The target is a DUF4286 family protein from Bacteroidota.

Target sequence: MYLYNITYLVSHDIEQDWMRWMKELHVPEMLSTELFTHYRIMRLIEVDQTEGITYAFQFYIEKSVDYKKYISDFAPALRQKAIEKWGDQVVAFRTLMETVQ

Starting binder sequence: MEHLFIEFQVDKNDGGTMDVTWDLNKKQITEKRFNEIIETLKEIRRKNRSRRAKTAIKLFIKFIEGLIEELKQ

Every structure and every effect on binding described here is computed, not measured.

## Phe5Val and Phe60Leu

What happens when the starting binder takes Phe5Val in its first strand and Phe60Leu in its second helix?

Predicted affinity increases, and this variant becomes the running best. Val5 keeps the backbone hydrogen bond and packing with target Leu96, while Leu60 still lies against target Phe93. Elsewhere, binder Ile6 and Phe63 gain contacts with target Thr95 and Met97, and a few others lapse. The smaller side chains may let the surfaces settle differently, though neither substitution is tested alone.

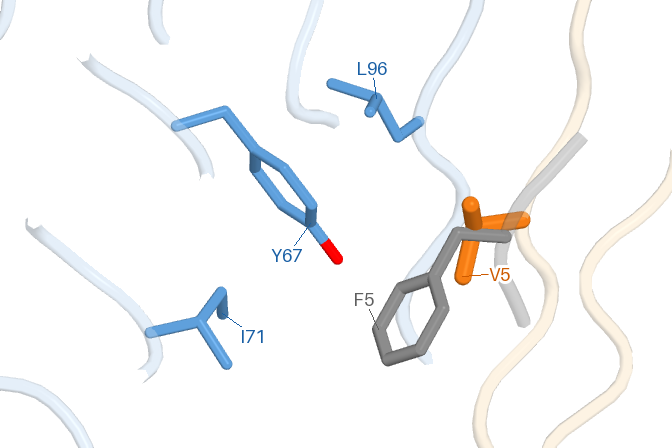
Phe5Val beside target Tyr67, Ile71 and Leu96, with the old side chain gray, the new one orange and target residues blue. In every panel, a dashed line is a polar contact in that particular model; a bond that most other predictions lack is treated as absent in the text.

## Asp14Ser and Arg52Lys

How does the binder fare with Asp14Ser in a loop and Arg52Lys in the second helix?

It ranks far lower than the running best. Asp14 has no lasting contact with the target, but Arg52 touches target Leu9, Ser11, Gln89 and Val91, forms a salt bridge with Glu51, and hydrogen-bonds to the backbones of Glu51 and Asp88. The variant cannot be placed reliably on the target, so what lysine preserves is unknown.

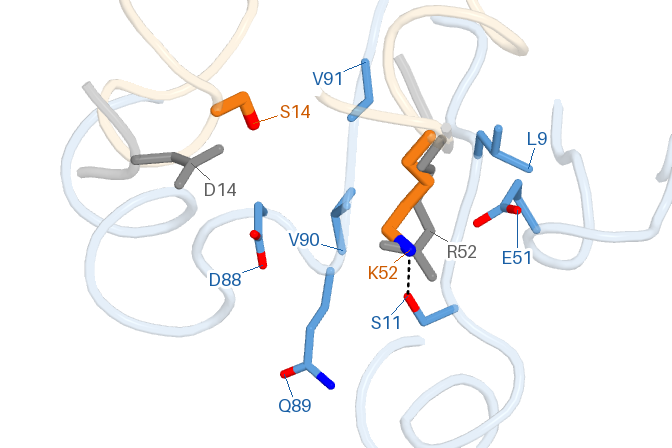
Arg52Lys and Asp14Ser, with target residues including Leu9, Glu51 and Asp88.

## Asp14Ser

What does Asp14Ser do by itself?

It is predicted to weaken binding, so Asp14 stays. Neither side chain engages the target steadily. Binder Gln9 and Ala56 regain contacts with target Ile83 and Leu9, while binder Ile6 leaves target Thr95, shifts that do not clearly explain the result.

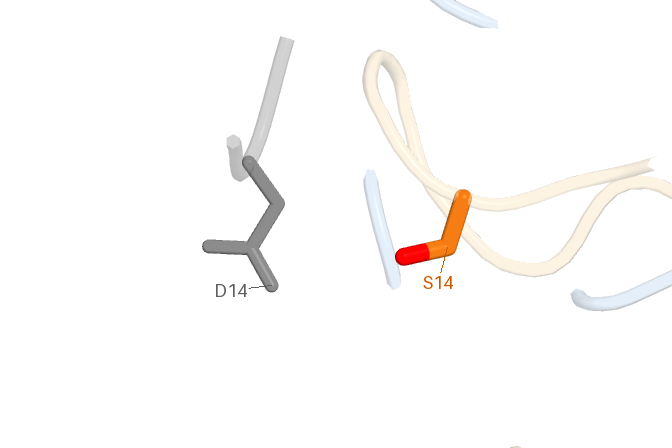
Asp14Ser, with the old binder laid onto the new pose and no target residue near enough to draw.

## Phe8Tyr

What follows from adding a hydroxyl in the first strand with Phe8Tyr?

Predicted affinity decreases, and the substitution is dropped. Phe8 rests against target Val91 and Phe93. A hydroxyl may be hard to accommodate beside these nonpolar groups, but there is no trustworthy model of the new complex to confirm this.

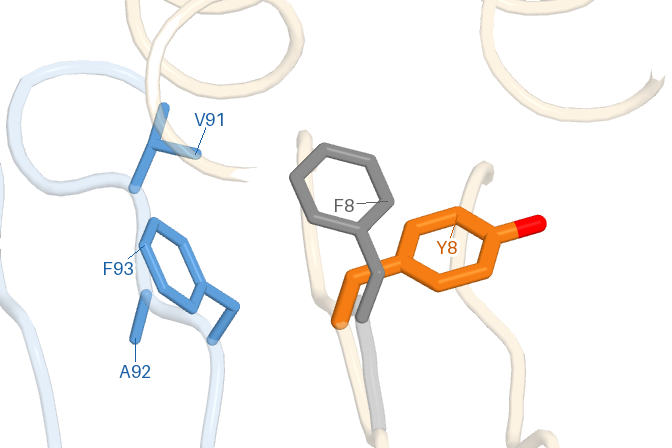
Phe8Tyr beside target Val91, Ala92 and Phe93.

## Val5Ile and Arg52Lys

What if Arg52Lys comes with Val5Ile?

The pair is expected to hurt and is not kept. Ile5 adds contact with target Tyr67. Lys52 gains a hydrogen bond to target Ser11 but loses the salt bridge with target Glu51 and the bond to the Asp88 backbone. Lysine thus keeps arginine's charge without reproducing its contacts, which may contribute to the decline.

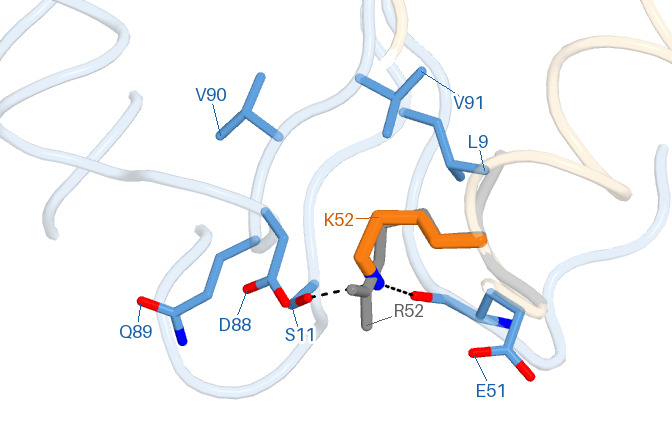
Arg52Lys among target residues including Ser11, Glu51 and Asp88.

## Asp19Phe and Ala56Leu

What comes of Asp19Phe in the second strand and Ala56Leu in the second helix?

Together they are predicted to strengthen binding, and both join the running best. Asp19 has no stable partner on the target, whereas Phe19 lies against target Arg79 and Ile83. Ala56 reaches only target Val91, while Leu56 also covers Leu9, Ala92 and Phe93. Binder Glu7 gains a salt bridge with target Arg94 as well. Both substitutions plausibly bury more nonpolar surface, and their shares cannot be separated.

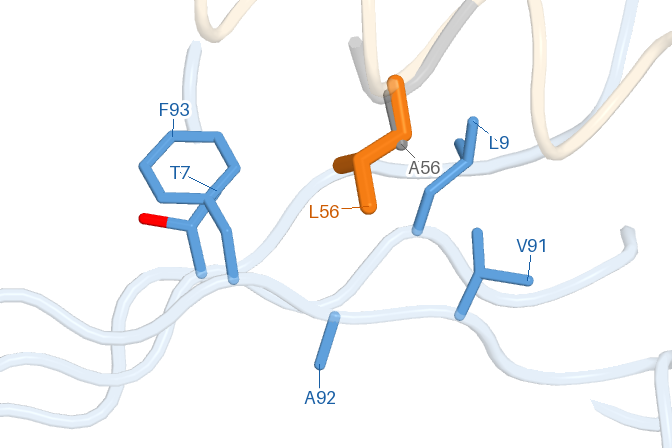
Ala56Leu beside target Thr7, Leu9, Val91, Ala92 and Phe93.

## Glu7Val and Phe19Ala

How do the binder's strands respond to Glu7Val and Phe19Ala?

Predicted affinity decreases sharply, leaving the running best unchanged. Val7 retains the backbone hydrogen bond with target Arg94 but cannot form glutamate's salt bridges with target Arg79 and Arg94. Ala19 falls short of target Arg79 and Ile83. Removing charge pairing and packing from the same region probably accounts for the large cost.

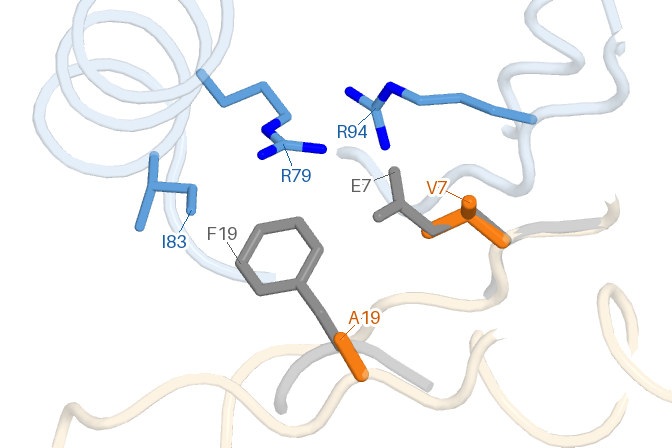
Glu7Val and Phe19Ala with target Arg79, Ile83 and Arg94.

## Ile6Glu and Leu60Phe

Where does a variant with Ile6Glu and Leu60Phe rank?

It ranks much lower and is set aside. In the running best, Ile6 grazes target Arg94 and Thr95, and Leu60 meets target Phe93. The variant yields no dependable bound structure. A charge at a nonpolar strand position, or renewed bulk at position 60, could disturb packing, but both ideas are conjecture.

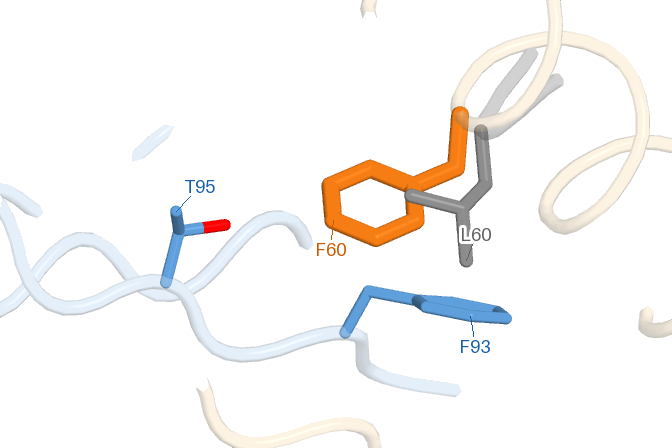
Leu60Phe beside target Phe93 and Thr95.

## Arg52Met and Leu60Tyr

What is the effect of Arg52Met and Leu60Tyr, both in the second helix?

They are predicted to weaken binding, and neither is retained. Met52 preserves much of arginine's packing but gives up the salt bridge with target Glu51 and the hydrogen bonds to the target backbone. Tyr60 keeps target Phe93 and also reaches Thr7. The cost could lie in the changed fit at position 52, the larger ring at position 60, or both.

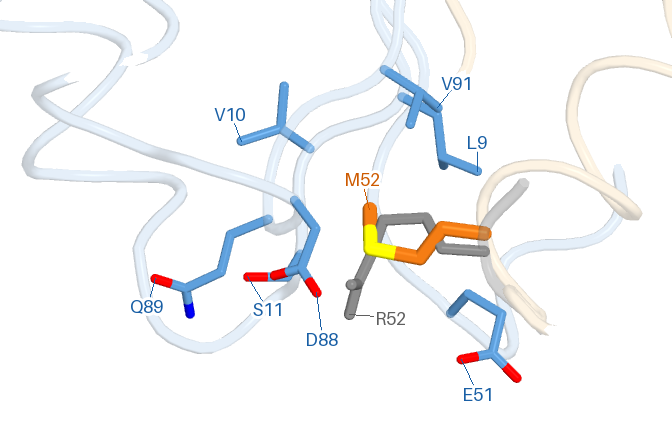
Arg52Met among target residues including Leu9, Val10, Glu51 and Asp88.

## Ile6Tyr and Leu56Ser

Does pairing Ile6Tyr with Leu56Ser change the ranking?

Yes, the variant ranks lower, so Ile6 and Leu56 remain. Tyr6 settles against target Thr95, but Ser56 touches only target Val91, abandoning Leu9, Ala92 and Phe93. A small polar side chain seems a poor match for this hydrophobic patch, although tyrosine may also play a part.

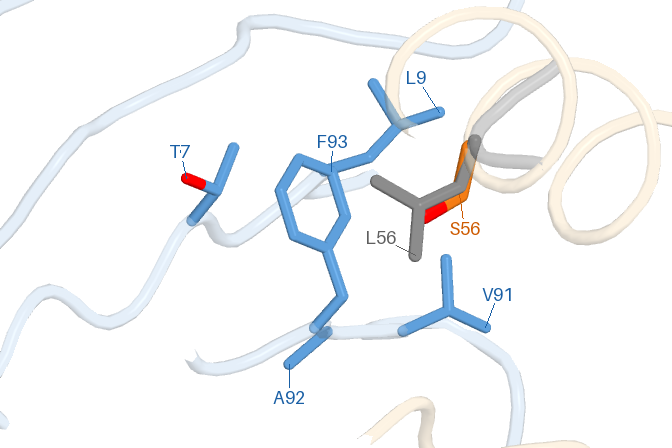
Leu56Ser beside target Thr7, Leu9, Val91, Ala92 and Phe93.

## Leu4Val and Val5Lys

What about the neighboring strand substitutions Leu4Val and Val5Lys?

These are expected to hurt, and the running best stands. Val4 loses leucine's faint contact with target Met97. Lys5 touches and hydrogen-bonds to target Tyr67, but it stops packing against target Leu96, though their backbone bond survives. The new polar contact may not repay the lost nonpolar ones.

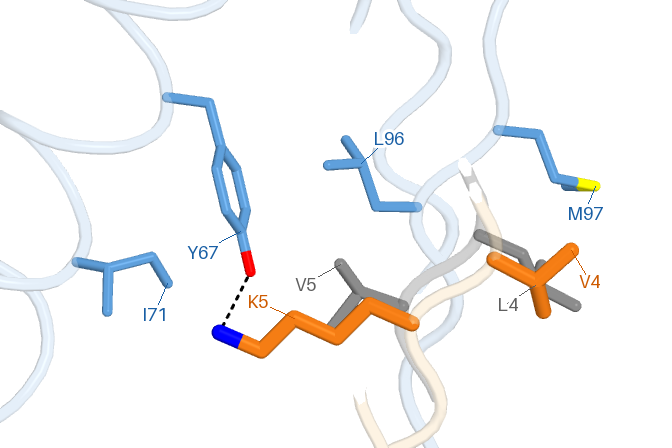
Val5Lys and Leu4Val with target Tyr67, Ile71, Leu96 and Met97.

## Val5Arg and Arg52Thr

How does predicted affinity respond to Val5Arg with Arg52Thr?

It decreases greatly, and both substitutions are discarded. Like lysine, Arg5 keeps the backbone bond with target Leu96 without the packing. Thr52 holds only target Leu9 and Val91 and makes none of arginine's polar contacts. The salt bridge from binder Glu7 to target Arg94 also disappears, suggesting a cost spread across the interface.

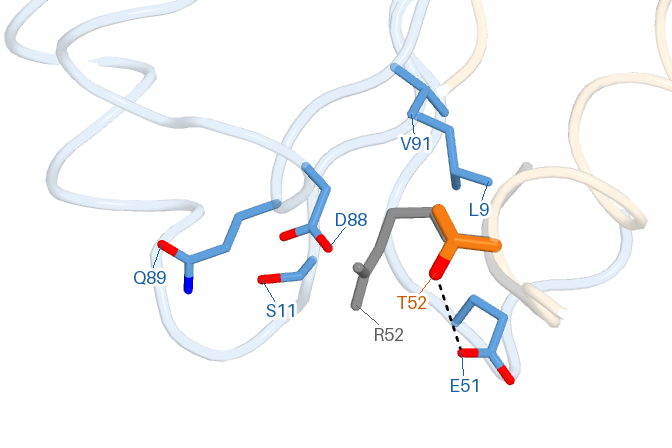
Arg52Thr among target residues including Leu9, Glu51, Asp88 and Val91.

## Arg52Asn and Leu56Met

What happens when the second helix carries Arg52Asn and Leu56Met?

The combination is predicted to weaken binding considerably and goes no further. Met56 keeps leucine's partners and adds target Thr7 and Tyr8. Asn52 still touches target Glu51 and bonds to the Asp88 backbone, but loses the salt bridge and its packing with target Leu9, Ser11, Gln89 and Val91. As with threonine, short reach at position 52 is a likely contributor.

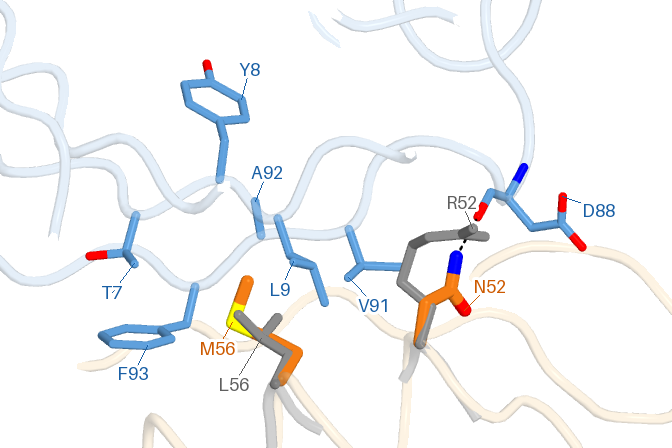
Arg52Asn and Leu56Met with target residues including Thr7, Leu9, Asp88 and Phe93.

## Ile6Leu and Glu7Asn

Do Ile6Leu and Glu7Asn in the first strand make a difference?

Predicted affinity is about the same, and the running best is retained. Leu6 rests on target Thr95, which Ile6 only brushes. Asn7 loses the salt bridges with target Arg79 and Arg94, yet keeps the backbone bond to Arg94 and adds packing and another hydrogen bond there. These contacts may compensate for the missing charge.

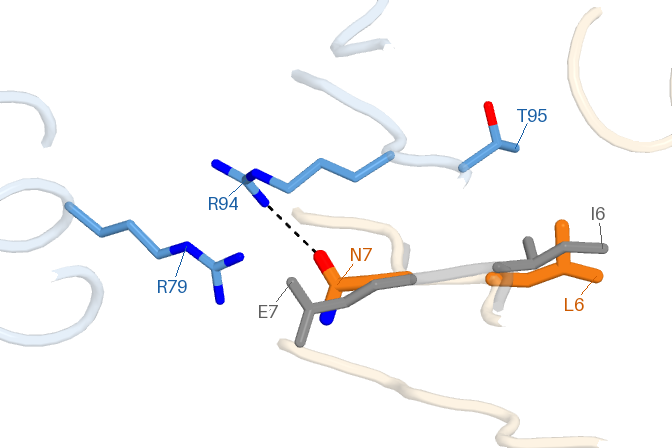
Glu7Asn and Ile6Leu with target Arg79, Arg94 and Thr95.

## Glu2Asn and Asp11Pro

What results from replacing two of the binder's acidic residues through Glu2Asn and Asp11Pro?

Predicted affinity increases greatly, making this the running best. In the opening loop, Glu2 only skims target Glu98, whereas Asn2 hydrogen-bonds to it. In the first strand, Pro11 keeps the contact with target Asp88 without placing a negative charge beside it. Relief of repulsion is a plausible reason at both sites, though neither is isolated.

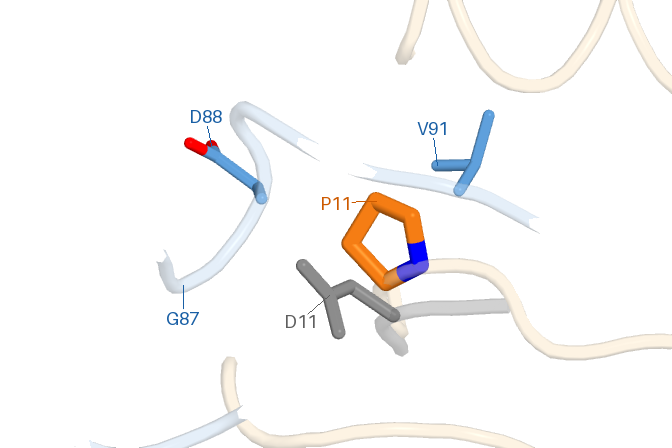
Asp11Pro beside target Gly87, Asp88 and Val91.

## Phe8Leu

How does the single substitution Phe8Leu fare?

It is expected to help and is carried forward. Phe8 lies against target Phe93, while Leu8 makes only glancing contact with target Ala92 and Phe93. Farther along the interface, binder Met1 and Leu4 both come to rest on target Met97. The benefit may therefore be indirect, with a smaller nonpolar side chain letting the strand seat better.

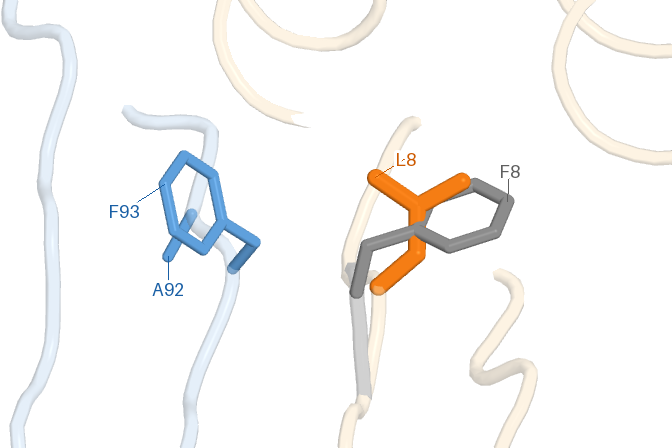
Phe8Leu beside target Ala92 and Phe93.

## Leu56Tyr and Leu59Tyr

What do Leu56Tyr and Leu59Tyr bring to the second helix?

The variant ranks far lower, so both leucines stay. Tyr56 touches more of the target and hydrogen-bonds to its Thr7 backbone. Tyr59 trades target Leu44 and Phe93 for packing and a backbone-directed hydrogen bond at Asp48. Meanwhile, the binder's N-terminal residues lose target Met97 and Glu98. The bulky rings may shift the binder at a cost that outweighs their new bonds.

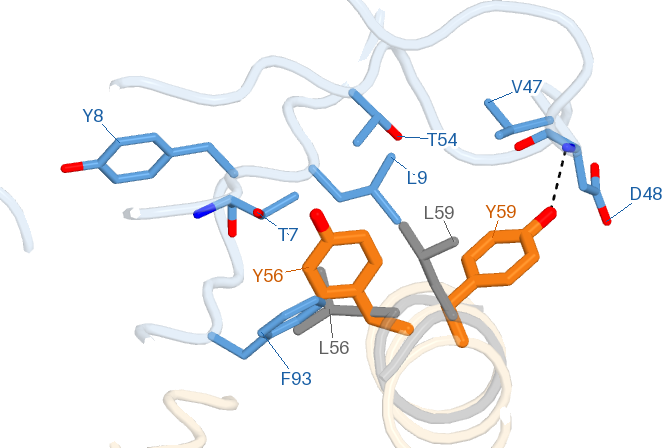
Leu56Tyr and Leu59Tyr with target residues including Thr7, Asp48 and Phe93.

## Val5Ile and Arg52Leu

Where does Val5Ile combined with Arg52Leu leave the binder?

It ranks about level with the running best, which stays in place. Ile5 has the same partners that Val5 now has, target Tyr67 and Leu96. Leu52 loses arginine's hydrogen bonds and its contact with target Ser11, but packs against target Leu9, Glu51, Gln89, Val90 and Val91. Binder Lys58 also gains a salt bridge with target Asp48. In this setting, well-fitted packing may stand in for arginine's polar contacts.

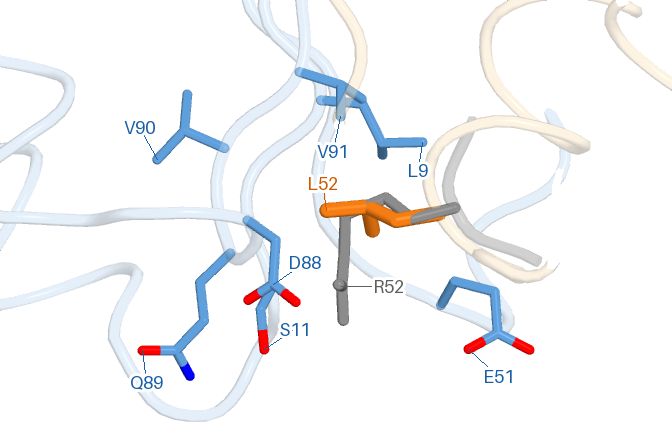
Arg52Leu among target residues including Leu9, Glu51, Gln89, Val90 and Val91.

## The resulting design

Which design ranks highest overall?

It carries Glu2Asn, Phe5Val, Phe8Leu, Asp11Pro, Asp19Phe, Ala56Leu and Phe60Leu. It ranks far higher than the start, and its interface is predicted with confidence.

Final binder sequence: MNHLVIELQVPKNDGGTMFVTWDLNKKQITEKRFNEIIETLKEIRRKNRSRRAKTLIKLLIKFIEGLIEELKQ

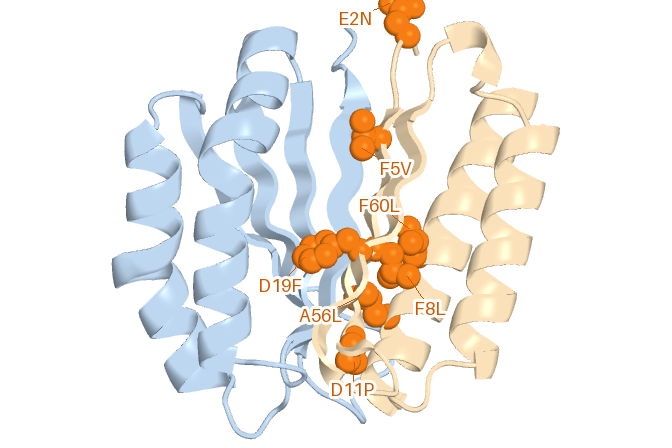
The whole final complex, with the target pale blue, the binder pale orange and side chains that differ from the start as orange spheres.

## What the target wants

What do the predictions favor in a binder?

They favor a first strand whose positions 5, 7 and 9 pair through the backbone with target Leu96, Arg94 and Ala92. Valine or isoleucine suits binder position 5, and leucine is preferred to an aromatic ring at position 8. Position 7 appears to need a polar partner for target Arg94, either glutamate or, alongside Leu6, asparagine. Neutral residues at binder positions 2 and 11 suit the target's acidic Glu98 and Asp88, while binder Phe19 covers target Arg79 and Ile83.

On the second helix, the predictions favor leucines at positions 56, 59 and 60 around target Phe93, with binder Phe63 against target Thr95 and Met97. Binder position 52 does best with arginine or, alongside Ile5, leucine, both reaching target Leu9, Glu51, Gln89 and Val91. Reach alone may not suffice, since variants with lysine or methionine there rank lower.

The predictions disfavor binders with positive charge at position 5, glutamate at 6, serine at 14, short polar residues at 52 or 56, or tyrosines in place of the helix leucines. Most of these preferences come from paired substitutions, so they are firmer for the combinations than for any single residue.